The target is ribonuclease P protein component 4 from the DPANN group.

Target sequence: MPGKTRPKKRRYQKKPSSTLSDAKDHIQKLFTQAKKAAKDNPALANRYTTLARKVAMKFKIRLTPEQKRLFCPHCYKFLLPGRNLRVRIHQHRVIYYCLNCKKFWRKPISKKSFKKT

Starting minibinder sequence: SEARRIARIIDQLEGLVILVASSGPPTLREIIEALAASPRPDEVELARAYRAVLRILREYEESGSSWSATRRRMTRLLRRMIERERRKYRALQ

Computed backbone of the complex, before any changes:
């Protein structure tokens, strides 16, 4: 009895969405590891941060606002408030200062809040 | 001078009121924790304010109380602190 021809093996191309999901998971795990390492091993925290940013660039993934706040926007070192990050209120704004690169930036506050001052 | 020190504290407490009014719970906690981690020894009034706000945030997170009521509670506390510092400032004039 001749059997029917078996179908070809499944296509081995992965869908972009499953590859993207895996990359997003990897980025988040790297930032979680950076947070765990930051106090006792800042160099390791910086290496995890660098790797997470490289994965995001490779897969064209935008980091979340929460992820972006974990490192300096100028020198990209992992931030630990009180250690390498100083935070102050000045003129009704929150001012962040990186002790590594000596640059500062402001947290955006709503335009409604600025009008009240 | 003592007057200038108090004036800086008032400005920062007023900024903290604005921050409370404009931030949601996880964002506010993150910023207040960062402020509290960078203490200045001549600004103990601010350290007290940060700790008090963090205590109220913890109670909110544990109890599930209304965010709007919690925000009003923090604002009232901070405005009482501001008035206390304003009274000190006026006494130096």
């Amino acid at each position: 009895m001749p059997g029917k021809t078996r179908p070809k093996k499944r296509r081995y191309q992965k869908k972009p969405s499953s590859t993207l999901s895996d990359a997003k998971d990897h980025i988040q795990k790297l930032f979680t590891q950076a947070k765990k390492a930051a106090k006792d091993n800042p160099a390791l925290a910086n290496r995890y941060t660098t790797l997470a940013r490289k994965v995001a660039m490779k897969f064209k993934i935008r980091l979340t606002p929460e992820q972006k706040r974990l490192f300096c926007p100028h020198c990209y070192k992992f931030l630990l408030p009180g250690r390498n990050l100083r935070v102050r209120i000045h003129q009704h704004r929150v001012i962040y200062y990186c002790l590594n690169c000596k640059k500062f930036w402001r947290k955006p506050i709503s335009k409604k809040s600025f009008k009240k001052t | 001078s003592e007057a200038r020190r108090i004036a800086r504290i008032i400005d920062q407490l007023e900024g903290l009121v604005i921050l409370v009014a404009s931030s949601g719970p996880p964002t506010l906690r993150e910023i207040i924790e960062a402020l509290a981690a960078s203490p200045r020894p001549d600004e103990v009034e601010l350290a007290r304010a940060y700790r008090a706000v963090l205590r109220i945030l913890r109670e909110y997170e544990e109890s599930g109380s209304s965010w709007s009521a919690t925000r009003r509670r923090m604002t009232r506390l901070l405005r009482r602190m501001i008035e206390r510092e304003r009274r000190k400032y006026r006494a130096l004039q």

All structures and outcomes described here are model predictions, and none comes from an experiment.

Round 1 combined A34W and S38M, and predicted binding was far worse than for the parent, the best design so far (here, the starting one). The binder's A34, in helix 2, had rested against target P81 and V87, while its loop residue S38 touched target R86 and hydrogen-bonded to V87 and R88. The variant could not be placed reliably on the target. Added bulk may have crowded the site, but this round could not say which edit mattered.

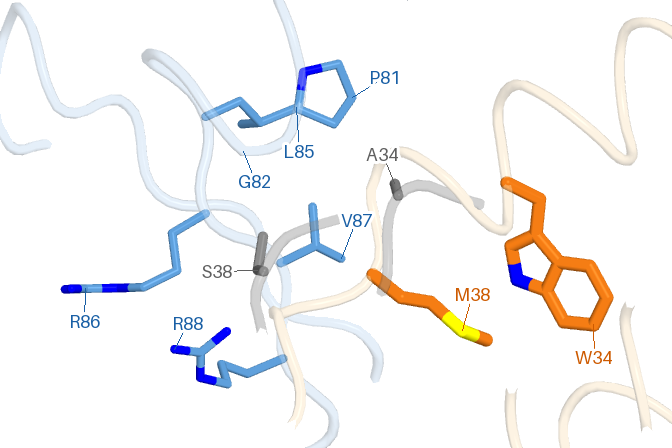
A34W and S38M laid onto the parent's pose near target P81, R86, V87 and R88, with old side chains gray, new ones orange and target residues blue. Throughout, dashed lines are the polar contacts of just the one model drawn; the text goes by what most predictions agree on, which may be fewer bonds.

Round 2 set G15E with L35F against the parent, and modelled binding came out much weaker. In helix 1, G15 had only grazed target I89 and H92, whereas glutamate leaned on them and hydrogen-bonded to H92. In helix 2, phenylalanine kept leucine's contacts with target V87, R88 and I89. Elsewhere, binder S38 traded its bond to the V87 backbone for one to G82, and L16 left target I89. The larger side chains may have disturbed the fit despite the new hydrogen bonds.

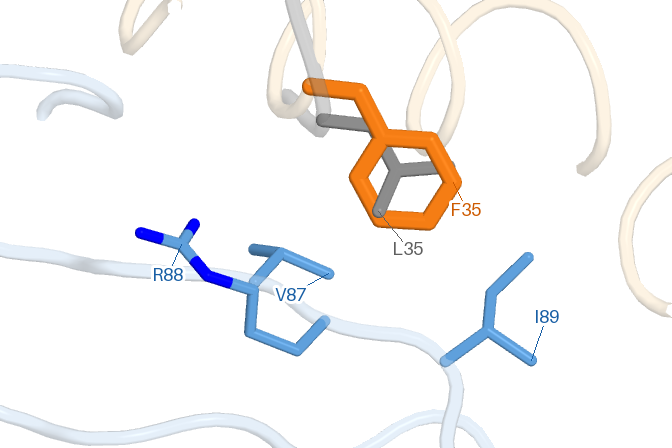
L35F beside target V87, R88 and I89.

The round 3 variant, E30A with Y50H, was predicted to bind about as well as the parent. Alanine gave up helix 2's salt bridge to target R69, and histidine lost the faint touch that Y50, in helix 3, had made on target I89. Unless the edits offset each other, the salt bridge was worth little, as is common when water competes for the charges.

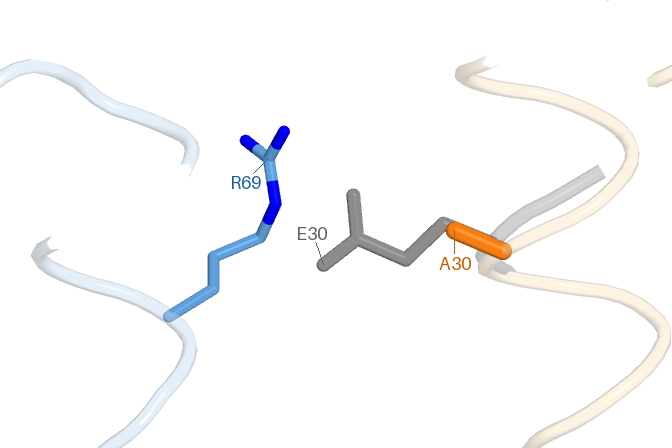
E30A next to target R69.

Carrying D11K in round 4, the binder was essentially unchanged in predicted binding. D11, in helix 1, had hydrogen-bonded to the backbone of target Q91, while lysine found no lasting partner. Neither that bond nor the negative charge seemed essential.

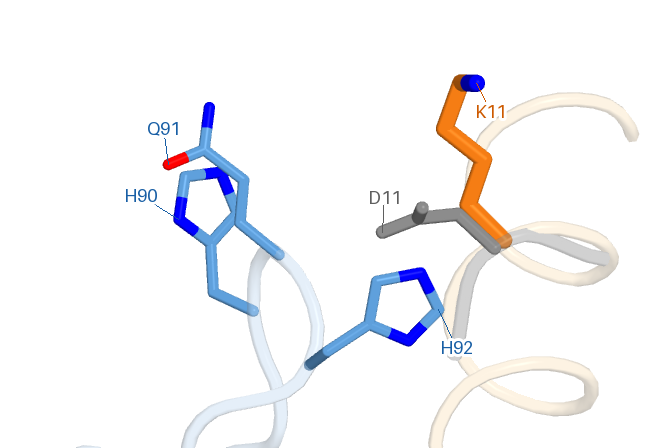
D11K near target H90, Q91 and H92.

Y50F, in round 5, was computed to be binding-neutral. Removing the hydroxyl ended the marginal contact with target I89, and binder S38 again lost its bond to the V87 backbone. As in round 3, position 50 appeared to contribute little.

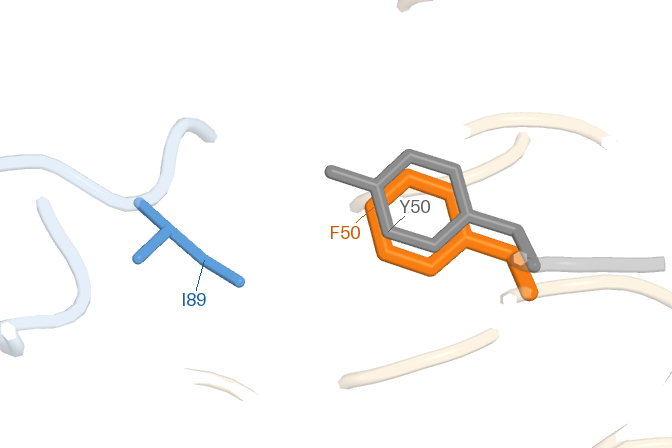
Y50F near target I89.

Round 6 brought A34I, which the prediction flagged as far looser than the parent. Isoleucine still touched target P81 and V87, but the binder shifted, parting its I31 from target K107 and its S38 from the V87 backbone. This edit came alone, and it suggested that helix 2 lay too close to the target here to fit a branched side chain. Tryptophan may have met the same limit in round 1.

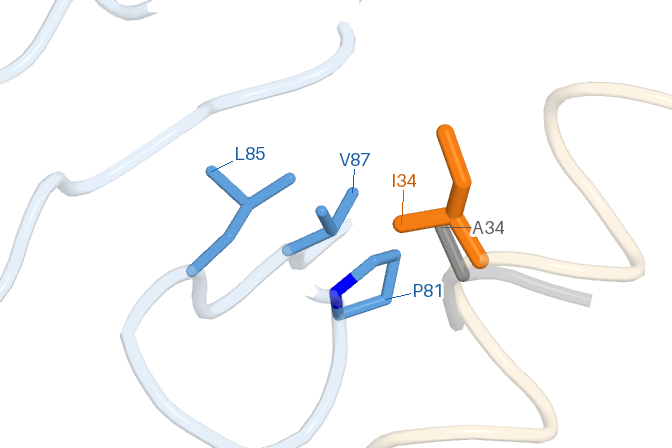
A34I against target P81, L85 and V87.

After D11N and E14L in round 7, predicted binding was much worse than the parent's. In helix 1, D11 had bonded to the backbone of target Q91 and E14 had brushed H92. The variant had no dependable pose. The earlier tolerance of D11K cast some suspicion on E14L, but neither of these edits was tried alone.

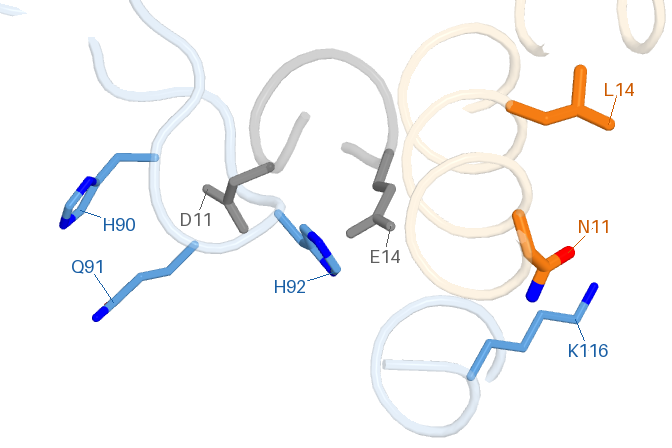
D11N and E14L laid onto the parent's pose near target H90, Q91, H92 and K116.

Round 8 compared I18L plus E30Q with the parent, and modelled binding was stronger. In helix 1, leucine kept isoleucine's contact with target H92 but let go of I109 and S113. Glutamine replaced the salt bridge to target R69 with a hydrogen bond, lay against E66 and R69, and bonded to the E66 backbone. Binder T27 also gained a bond to R69.

An amide can both donate and accept hydrogen bonds, which may suit a patch with an acid and a base side by side. The credit could not be divided between the edits, and both passed into the new parent.

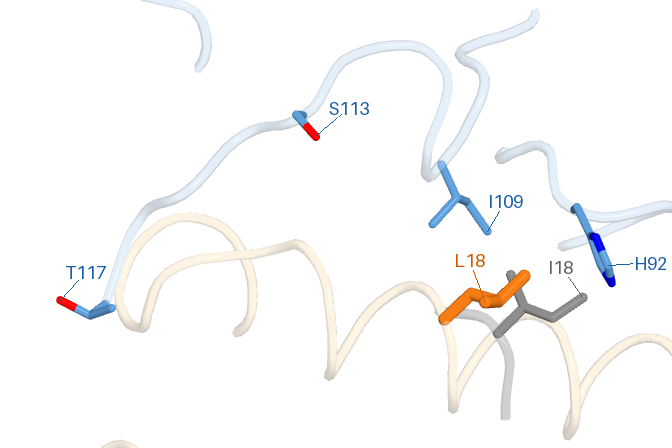
I18L near target H92, I109, S113 and T117.

The R40E variant of round 9 was expected to bind far less avidly than the parent. The binder's loop residue R40 had lain against target R88, close to a like charge, so an acid might have seemed a natural partner. Yet the variant settled into no convincing pose. Charge pairing alone evidently did not describe this spot.

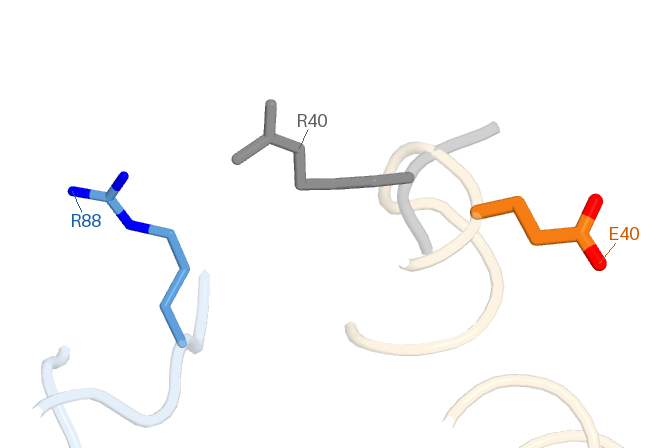
R40E beside target R88.

With T27S in round 10, the binder was improved in predicted binding. Near the start of helix 2, threonine had hydrogen-bonded to target E66 and R69 and pressed against R69. Serine lost that packing but kept the bonds and added one from its own backbone to E66, while binder P26 came to rest on E66. Shedding a methyl group probably let the end of the helix sit closer. T27S was carried forward.

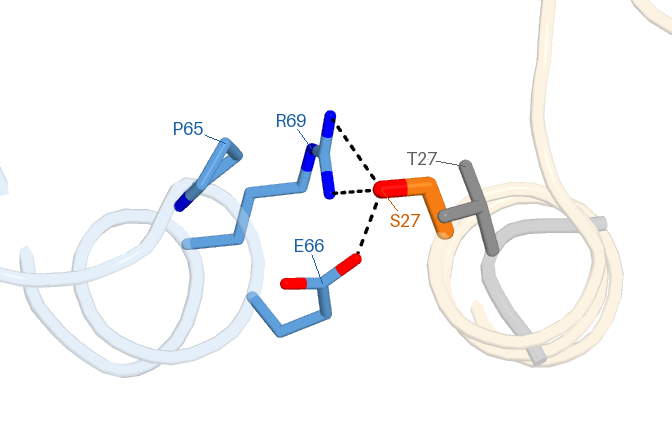
T27S with target P65, E66 and R69.

Round 11 paired S22D with L35H, a heavy loss for predicted binding. S22, in helix 1, had only skimmed target I109 and S110, while L35 had lain across V87, R88 and I89. No reliable pose emerged. A polar ring on that largely greasy patch could have been costly, but so could a new charge near I109.

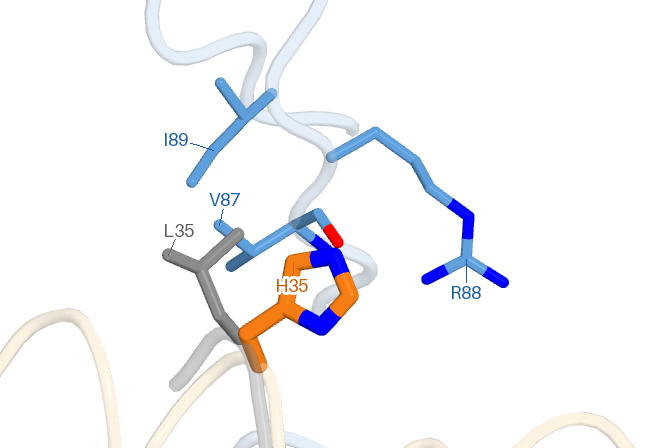
L35H beside target V87, R88 and I89.

In round 12, S38M alone was flagged as probably indistinguishable from the parent in binding. The loop lost its hydrogen bonds to target V87 and R88, and methionine lay against G82 and R86 instead, perhaps compensating through packing. Although the parent had since changed, this pointed to A34W as the likelier cause of the round 1 result.

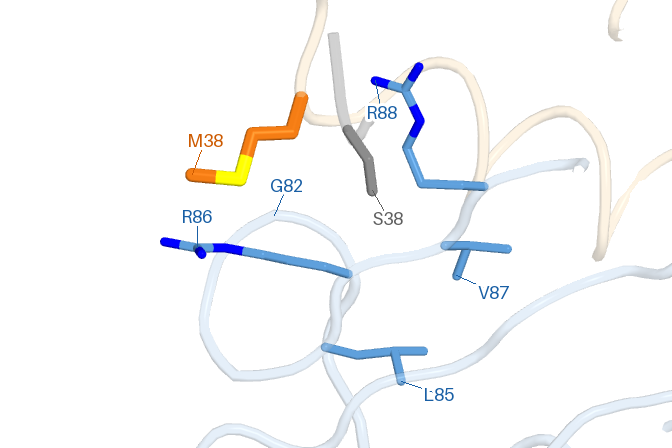
S38M near target G82, R86, V87 and R88.

Following P26V and L35M in round 13, predicted binding was worse than the parent's. Valine still touched target E66, and methionine still covered V87, R88 and I89. However, binder S27 lost its backbone bond to E66, and L16 took over from Q12 against target I89. Proline may have held the start of helix 2 in shape, or flexible methionine may have fitted less snugly than leucine.

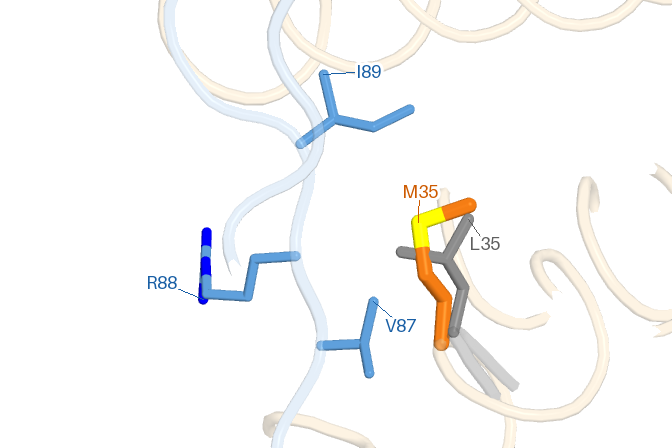
L35M against target V87, R88 and I89.

Round 14 put Q12W and S27N up against the parent, with much weaker binding predicted. In helix 1, tryptophan swapped glutamine's packing on target I89 for a hydrogen bond to that residue's backbone, and binder D11 lost its bond to Q91. Asparagine held on to target R69 but lost serine's bonds to E66. That fitted a preference for a small hydroxyl at position 27, though the bulky tryptophan could equally have been responsible.

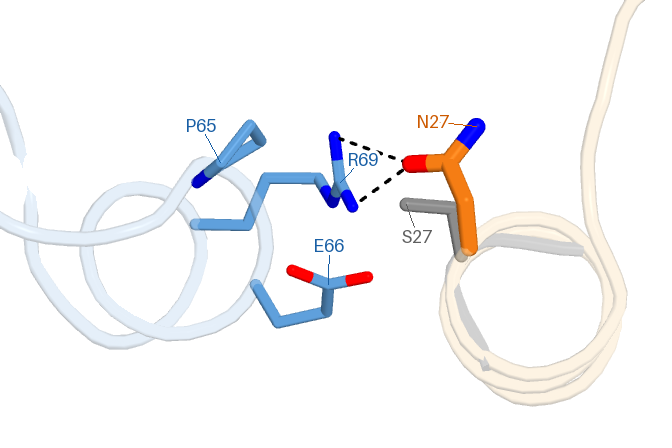
S27N near target P65, E66 and R69.

The A21L variant of round 15 was predicted to bind about as avidly as the parent. Neither alanine nor leucine at this helix 1 position made lasting contact with the target, so the extra nonpolar surface apparently went unused.

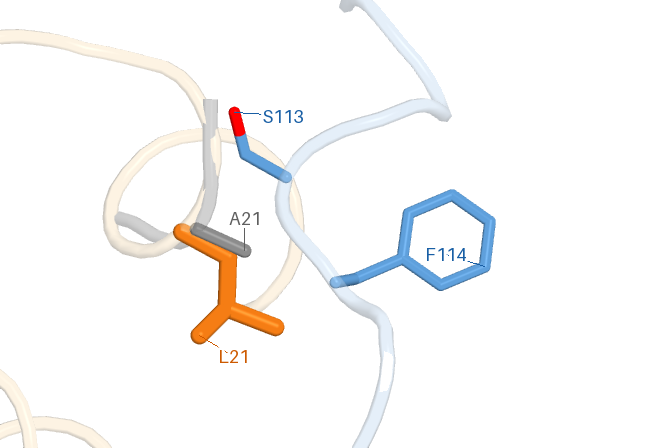
A21L near target S113 and F114.

Carrying R40Q in round 16, the binder was impaired in predicted binding. Glutamine still lay against target R88 without the like charge, and binder L18 and S38 gained packing on target F114 and V87, respectively. These contacts did not explain the decline. Arginines can stack their flat ends together, which might be why both glutamine and glutamate fell short.

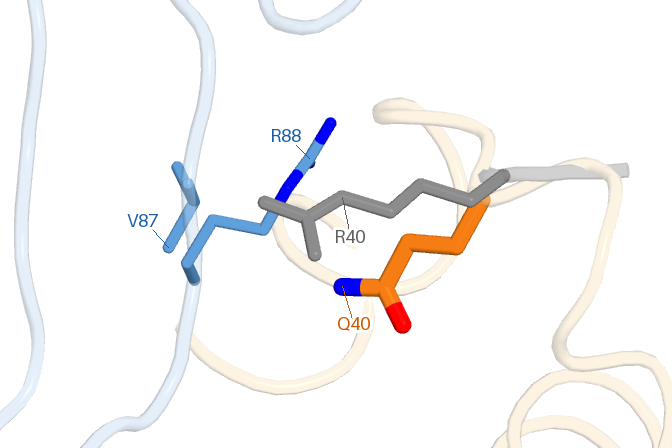
R40Q beside target V87 and R88.

The best design overall was the one from round 10, carrying I18L, T27S and E30Q. It was predicted to bind far better than the starting design, with a confidently modelled interface.

Final sequence: SEARRIARIIDQLEGLVLLVASSGPPSLRQIIEALAASPRPDEVELARAYRAVLRILREYEESGSSWSATRRRMTRLLRRMIERERRKYRALQ

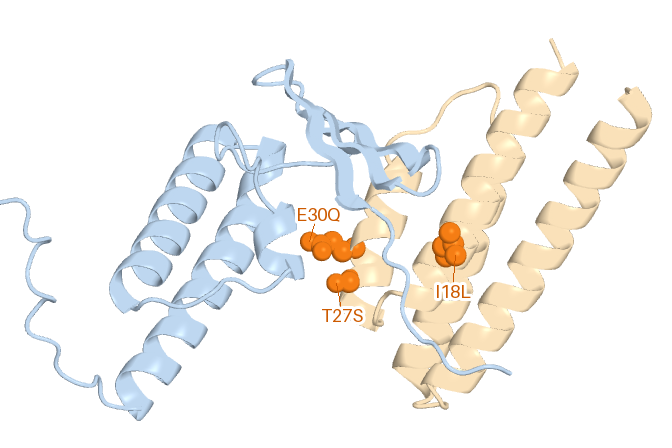
The final complex, with the target pale blue, the binder pale orange and the side chains that differ from the start shown as orange spheres.

For this target, the predictions favor small or neutral polar side chains on helix 2 facing target E66 and R69. Serine at binder position 27 had the clearest support. Glutamine at 30 and leucine at 18, the latter against target H92, were supported only as a pair, and the salt bridge to R69 looked dispensable.

Beside this polar patch, the predictions favor a close nonpolar fit, with binder I31 on target V94 and R69, A34 and A37 on P81, L19 on I109, and L35 across V87, R88 and I89. Position 34 should stay small. Leucine is the safest choice at 35, though its replacements were only tried alongside other edits, and the same caveat applies to keeping P26 and Q12. Arginine is preferred at 40, despite facing target R88.

The predictions tolerated lysine at binder position 11, leucine at 21, methionine at 38 and phenylalanine at 50, without rewarding any of them. They argue against adding bulk at 34, replacing R40 on charge grounds alone, and assuming that more contacts mean a better design.